The starting design is a 91-residue minibinder that lays its second and third helices against a largely helical patch of its target, a HYExAFE family protein from the PVC group.

Target: MTRRHIHYEAAFEDYLRSEGTAYVAVDEQRRAVFAGASVKSFDFLIYREPGETWLVDVKGRKFPYEIDRQKRYWENWLTDEDLAGLCRWETVFGRGFRSIVVFAYILLGSSNRQPTRHVHPFGDHYYAFMAIPADTYAAHARRRSSRWGTRSMPVRQFRSLAQPIQECGRQAPPHWSPAQTG

Starting design: WEKELKQGIKFLDDPAKADDARQAIIDALSAFERKLFFRMLDSGDLEEYEEKFARIDKPAMKLMEDLKNSDDIEKMKKQAEDLLKIHKELD

This is the structural model for those sequences.
């Protein structure tokens, strides 16, 4: 395995299979075609309920991320391009489709400091999947780095707006619901 | 979708039907883009998708945005007519 972020998508796909969730994975070759058309691609189509489909981009993050003996938890940054592309796909697909960012956290810290009780074993590690609607992220995110074109959300706010993927679609907060189902 | 798009264009000037016409055009454009996307996934004809997507997507997105935010009916009618021409050239 020469591509490290492949394990995040594989872990998430394994989770979807374990739940019996209907989905379509957009493979690397097709994602490259979208990039050739100057449109950032999403990773999965996930069928939720009749008339509700998610366009999902998976972002792998270490939990915690450690640099210079400092641990940072809840890394939730995105590039402006990824966010704009995912929001654009929601517009393109129209009613009944919602763009969702899934942060796939590989759990590397203490077992008493996990983002959620809903963890998924894959390979030699455990993963937690935290989901947030792309438009909600866009509305609350702040500039992280102008040099790298990234945005992020303050951790307290991110924790209040994101949900474990296992809890989405049940009594979800209003910002999760599509504006109208047709 | 050409039928639905042409019908929506016809009623953009009618204040009683303008909101419904705008939404009908938006829905038709979205349905077309979804159809193209799924055709690419099913057939594996990536060259056809890339060509049609690159020529249609940006103008379609602009028209969808203008249908939500603009009162320039003549411009939007021309945008829609240009999209119909592009679609016919790609068939």
């Amino acid at each position: 395995m020469t591509r490290r972020h492949i394990h995040y998508e594989a872990a998430f796909e394994d989770y979807l299979r374990s739940e019996g969730t209907a989905y379509v994975a957009v493979d690397e070759q097709r994602r490259a075609v979208f990039a050739g058309a100057s449109v950032k691609s999403f990773d999965f189509l996930i069928y939720r309920e009749p008339g509700e489909t998610w366009l999902v981009d998976v972002k792998g993050r270490k939990f915690p991320y450690e640099i210079d003996r400092q641990k940072r938890y809840w890394e939730n940054w995105l590039t402006d391009e990824d966010l704009a592309g995912l929001c654009r796909w929601e517009t393109v697909f129209g009613r009944g489709f919602r763009s969702i960012v899934v942060f796939a956290y590989i759990l590397l810290g203490s077992s008493n400091r996990q983002p959620t009780r809903h963890v998924h074993p894959f390979g030699d590690h455990y993963y937690a999947f935290m989901a947030i609607p792309a438009d909600t992220y866009a509305a609350h995110a702040r500039r992280r780095s102008s040099r790298w074109g990234t945005r992020s959300m303050p951790v307290r706010q991110f924790r209040s707006l994101a949900q474990p993927i296992q809890e989405c679609g049940r009594q979800a907060p209003p910002h999760w619901s599509p504006a109208q189902t047709g | 979708w050409e039928k639905e798009l042409k019908q929506g264009i016809k009623f953009l000037d009618d204040p009683a039907k303008a909101d419904d016409a705008r939404q009908a055009i938006i829905d038709a454009l979205s349905a077309f883009e979804r159809k193209l996307f799924f055709r690419m996934l099913d057939s594996g004809d990536l060259e056809e998708y890339e060509e049609k997507f690159a020529r249609i997507d940006k103008p379609a997105m602009k028209l969808m945005e203008d249908l939500k935010n603009s009162d320039d009916i003549e411009k939007m009618k021309k945008q829609a007519e240009d999209l119909l021409k592009i679609h016919k050239e790609l068939d």

From binder helix 2, Phe37 and Phe38 settle among the target's Phe34, Phe42, Leu45, Trp89 and Phe93. Helix 3 runs past target Val33, Ala37 and Val92, while salt bridges join binder Asp27 to target Arg95 and binder Asp57 to target Arg88. All structures and outcomes here come from computation, with nothing measured at the bench.

Problem: What does lysine in place of Glu33, on binder helix 2, do?

Solution: Predicted affinity decreases sharply. The glutamate rests against target Val92, whereas the mutant cannot be placed reliably. Reversing the charge may be unwelcome on a surface bearing arginines, though no contacts confirm this.

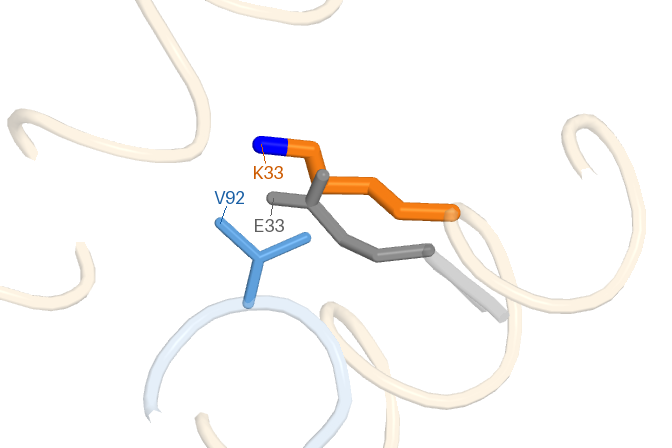
Lysine (orange) in place of binder Glu33 (gray), with target Val92 (blue). Each close-up shows one of several predicted models, with close polar atoms joined by dashes; some don't hold up in repeat predictions, and the text doesn't count them.

Problem: How does lysine in place of Ile26, earlier on the same helix, fare?

Solution: Computed binding goes up, and this becomes the working design. Isoleucine has no lasting contact with the target, but lysine hydrogen-bonds to the backbone of target Thr91. Its length and terminal amine probably make that link possible.

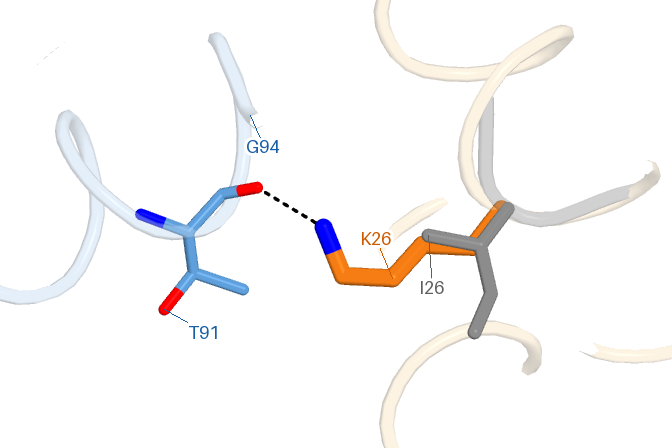
Lysine in place of binder Ile26, with target Thr91 and Gly94.

Problem: What about tyrosine in place of Asp57, on binder helix 3?

Solution: The mutant ranks far lower and has no trustworthy bound structure. Tyrosine cannot reproduce the aspartate's salt bridge to target Arg88, so lost charge, added bulk or both may be responsible.

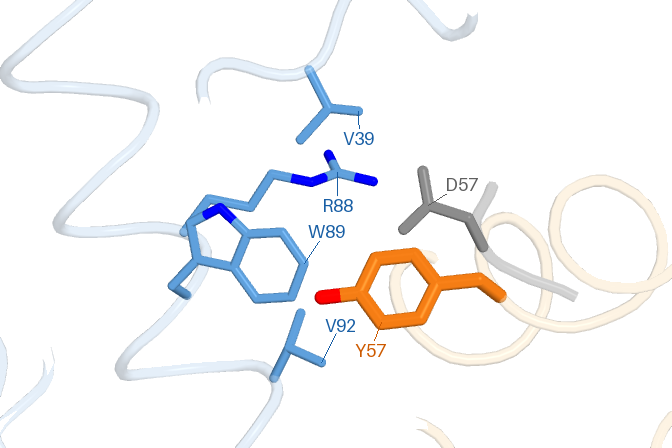
Tyrosine in place of binder Asp57, overlaid on the earlier design's pose, with target Val39, Arg88, Trp89 and Val92.

Problem: What happens with proline in place of binder Glu33?

Solution: It is predicted to destabilize the complex severely. Where glutamate leans on target Val92, the proline mutant finds no convincing fit. Proline lacks a backbone amide hydrogen and likely disrupts helix 2.

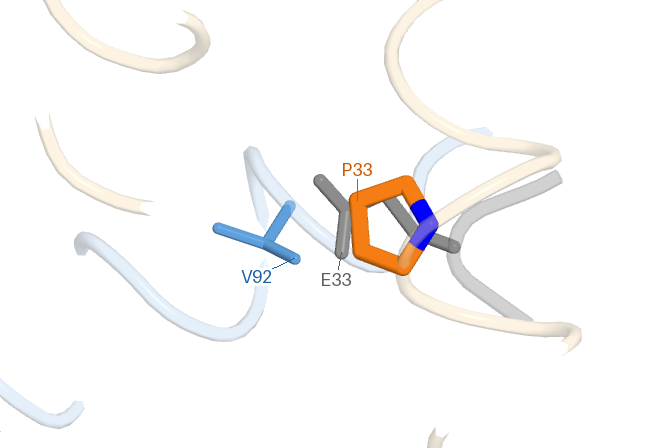
Proline in place of binder Glu33, with target Val92.

Problem: And tyrosine in place of binder Glu33?

Solution: Predicted affinity increases, so Tyr33 joins Lys26 in the working design. The ring keeps the contact with target Val92 and also reaches Trp89, suggesting that an aromatic face suits this nonpolar patch.

Elsewhere, binder Phe53 trades target Val39 and Trp89 for Val33, binder Asp57 meets target Ala37, and binder Leu41 stops packing against target Arg30.

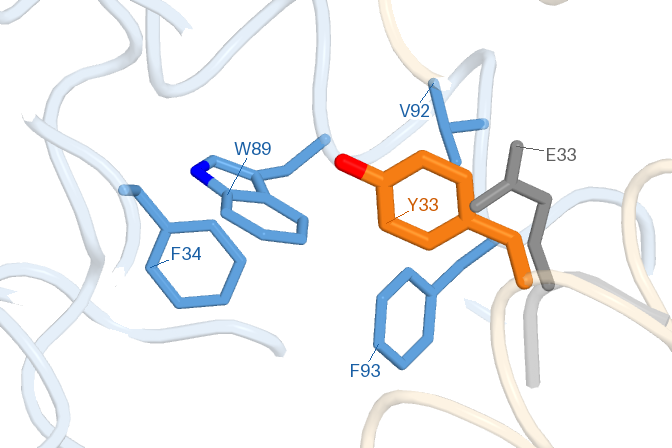
Tyrosine in place of binder Glu33, with target Phe34, Trp89, Val92 and Phe93.

Problem: What follows from glutamate in place of Leu41, near the end of binder helix 2?

Solution: Computed binding goes down. Leu41 hydrogen-bonds through its backbone to target Arg30, while glutamate lies against that arginine and forms a salt bridge. However, binder Ser43 loses its backbone bond to Arg30, and binder Tyr33 and Phe37 leave target Trp89. These losses apparently outweigh the new charge pair.

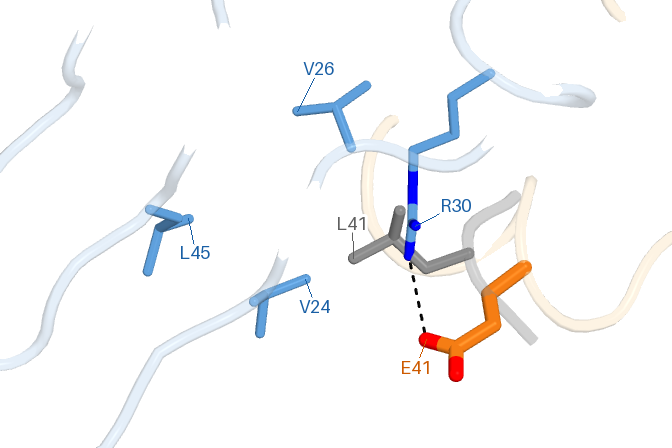
Glutamate in place of binder Leu41, with target Val24, Val26, Arg30 and Leu45.

Problem: How does leucine in place of Glu50, on binder helix 3, compare?

Solution: It ranks lower. Glutamate touches target Val33, and leucine extends that to Gly36 and Ala37, while binder Asp57 picks up target Val39. The likely cost lies among the rings: binder Tyr33 and Phe37 part from target Trp89, and binder Phe53 from target Val33.

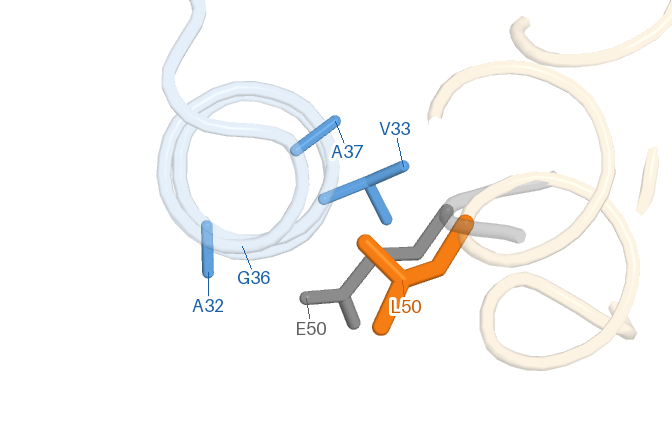
Leucine in place of binder Glu50, with target Ala32, Val33, Gly36 and Ala37.

Problem: What does leucine in place of Phe53, a turn further along binder helix 3, do?

Solution: Predicted affinity decreases. Phenylalanine covers target Val33 and Phe34, whereas leucine meets Phe34 and Ala37, and binder Tyr33 slips off target Trp89. A branched side chain seems to fill this space less well than a flat ring.

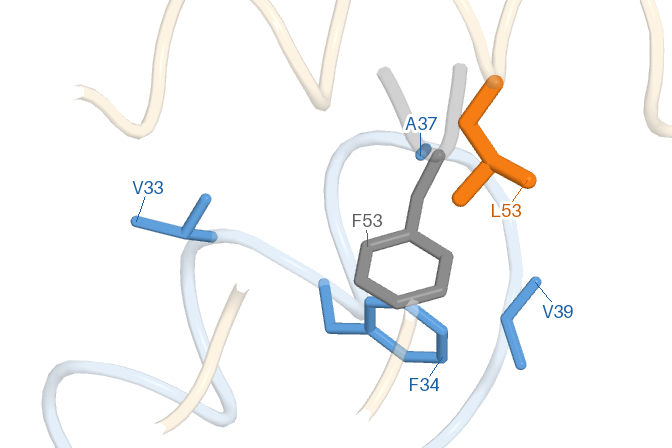
Leucine in place of binder Phe53, with target Val33, Phe34, Ala37 and Val39.

Problem: And methionine in place of binder Phe53?

Solution: The substitution is predicted to destabilize the complex. Methionine gives up target Val33 and Phe34 and only grazes Ala37. Binder Phe37 gains target Leu45, but both it and binder Tyr33 lose target Trp89, and binder Met64 loses target Thr91. Being hydrophobic appears insufficient here.

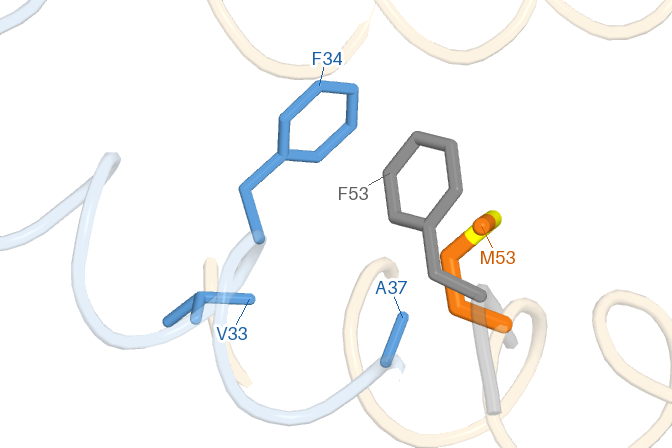
Methionine in place of binder Phe53, with target Val33, Phe34 and Ala37.

Problem: What comes of aspartate in place of binder Glu50?

Solution: Computed binding goes down. Aspartate hardly reaches target Val33, on which glutamate rests, and binder Met40 loses that valine too. With the charge unchanged, the shorter chain is the probable cause.

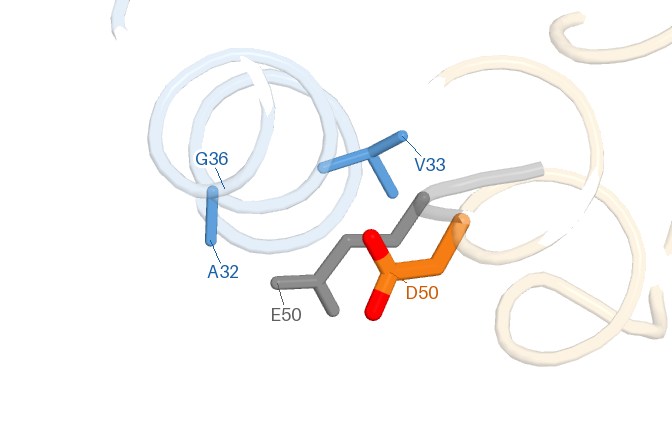
Aspartate in place of binder Glu50, with target Ala32, Val33 and Gly36.

Problem: How does isoleucine in place of Ala60, on binder helix 3, fare?

Solution: This mutant ranks higher and becomes the working design. Alanine makes no consistent target contact, while isoleucine brushes target Val92, and binder Tyr33 now reaches target Phe93. The direct contact is so light that the benefit may come from bracing neighboring side chains.

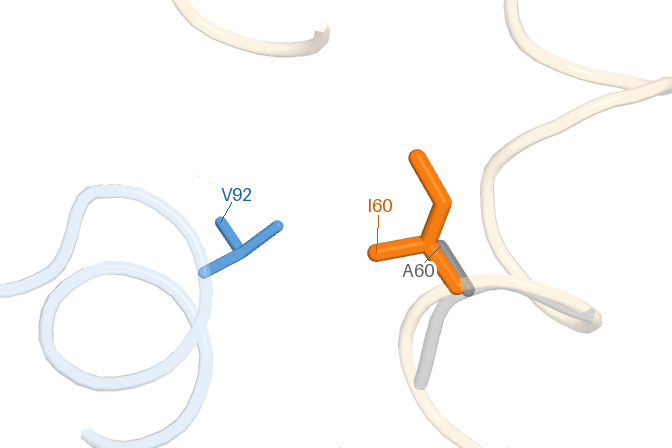
Isoleucine in place of binder Ala60, with target Val92.

Problem: What about glutamate in place of Asp27, on binder helix 2?

Solution: Predicted affinity is essentially unchanged, and Asp27 stays. Either acid forms the salt bridge with target Arg95, whose loop position may accommodate both lengths. Binder Lys58 gains a hydrogen bond to the backbone of target Ala37, while binder Met61 loses target Thr91.

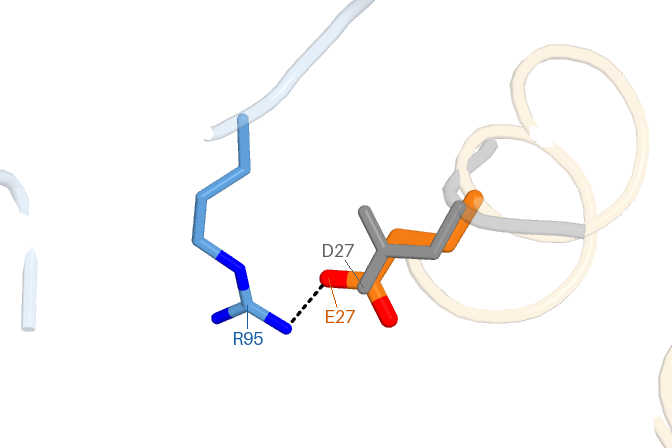
Glutamate in place of binder Asp27, with target Arg95.

Problem: With Ile60 in the binder, what does methionine in place of Phe53 do?

Solution: Once more, predicted affinity decreases. Methionine retains the ring's contact with target Phe34 but misses Val33. No other contacts are lost this time, which suggests that the ring's own fit matters.

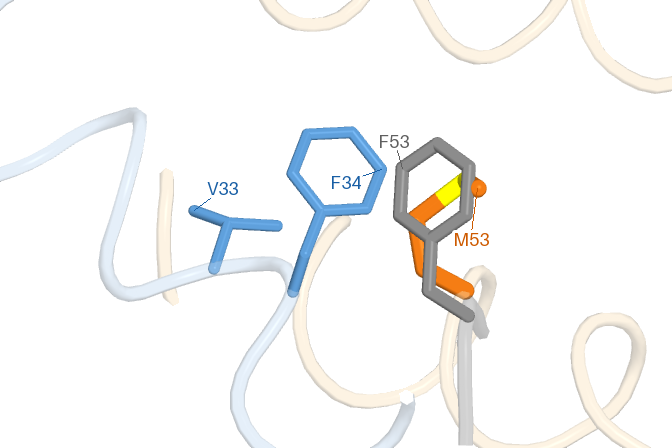
Methionine in place of binder Phe53, with target Val33 and Phe34.

Problem: What happens with valine in place of Arg34, on binder helix 2?

Solution: Computed binding holds about level, and the working design keeps arginine. Valine loses the hydrogen bond to the backbone of target Phe93 yet still sits against Phe93 and Phe97. Nonpolar contact may therefore be this position's main contribution.

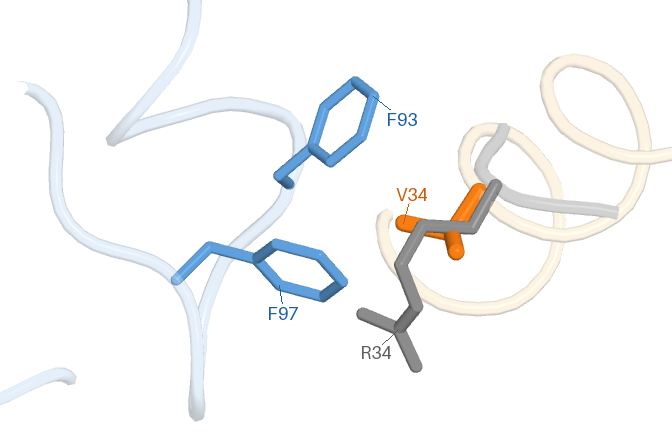
Valine in place of binder Arg34, with target Phe93 and Phe97.

Problem: How does histidine in place of Lys68, late in binder helix 3, compare?

Solution: It ranks about the same and is not carried forward. Neither side chain stays in touch with the target, which plausibly explains the indifference.

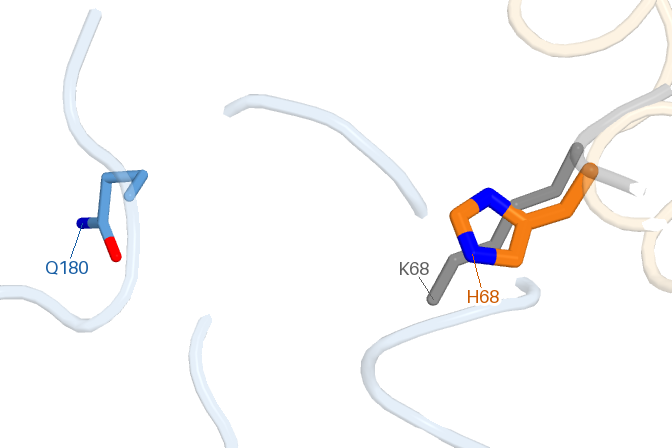
Histidine in place of binder Lys68, with target Gln180.

Problem: With Ile60 in the binder, what follows from glutamate in place of Leu41?

Solution: It is predicted to destabilize the complex greatly. Instead of leucine's backbone hydrogen bond to target Arg30, glutamate makes a salt bridge there and lies against both Arg30 and Val24. Binder Ser43 again loses its bond to that arginine, binder Phe37 leaves target Trp89, and binder Leu46 leaves target Val33. The new charge pair may pull this end of the interface out of position.

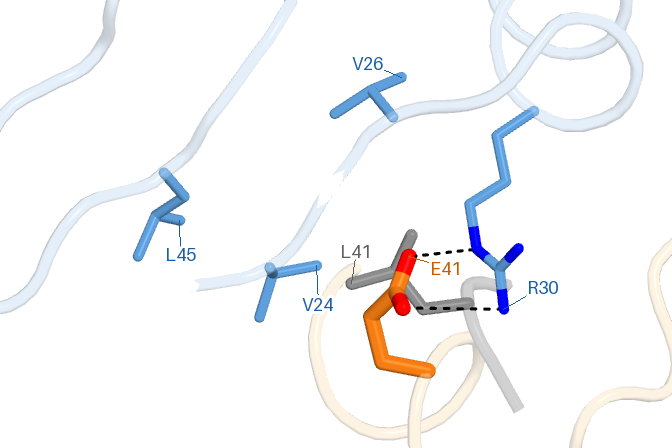
Glutamate in place of binder Leu41, with target Val24, Val26, Arg30 and Leu45.

The best design overall carries lysine in place of Ile26, tyrosine in place of Glu33 and isoleucine in place of Ala60. It ranks far higher than the start, and its interface is predicted with confidence.

Final design: WEKELKQGIKFLDDPAKADDARQAIKDALSAFYRKLFFRMLDSGDLEEYEEKFARIDKPIMKLMEDLKNSDDIEKMKKQAEDLLKIHKELD

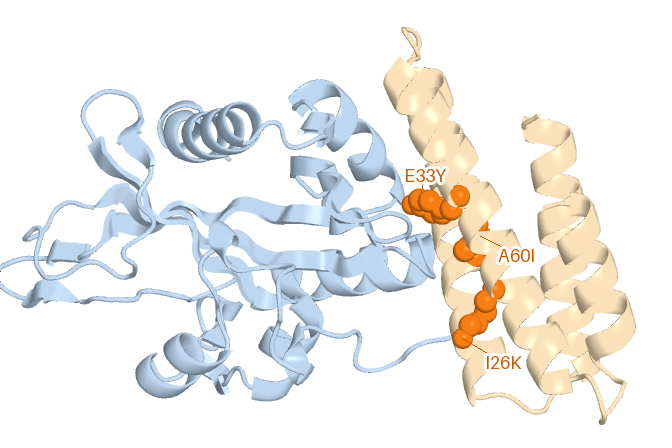
The final complex, with the target pale blue, the binder pale orange and the side chains that differ from the start as orange spheres.

The predictions favor a binder that covers this target's nonpolar surface with aromatic rings. Binder Tyr33 lies on target Trp89, Val92 and Phe93, binder Phe37 sits in the adjoining aromatic cluster, and binder Phe53 spans target Val33 and Phe34. Isoleucine is preferred to alanine at binder position 60, and lysine to isoleucine at 26, although the lysine's hydrogen bond is not among the final model's steady contacts.

Around that core, they favor binder Asp57 facing target Arg88, either acid at binder position 27 facing target Arg95, and binder Glu50 reaching target Val33. Target Arg30 is best met by the backbone of binder Leu41 and Ser43, while binder positions 34 and 68 tolerate valine and histidine, respectively. The binder substitutions to avoid are lysine or proline at 33, glutamate at 41, leucine or aspartate at 50, leucine or methionine at 53, and tyrosine at 57. Extra local contacts tend to be a poor trade when the binder's rings lose their hold on target Trp89.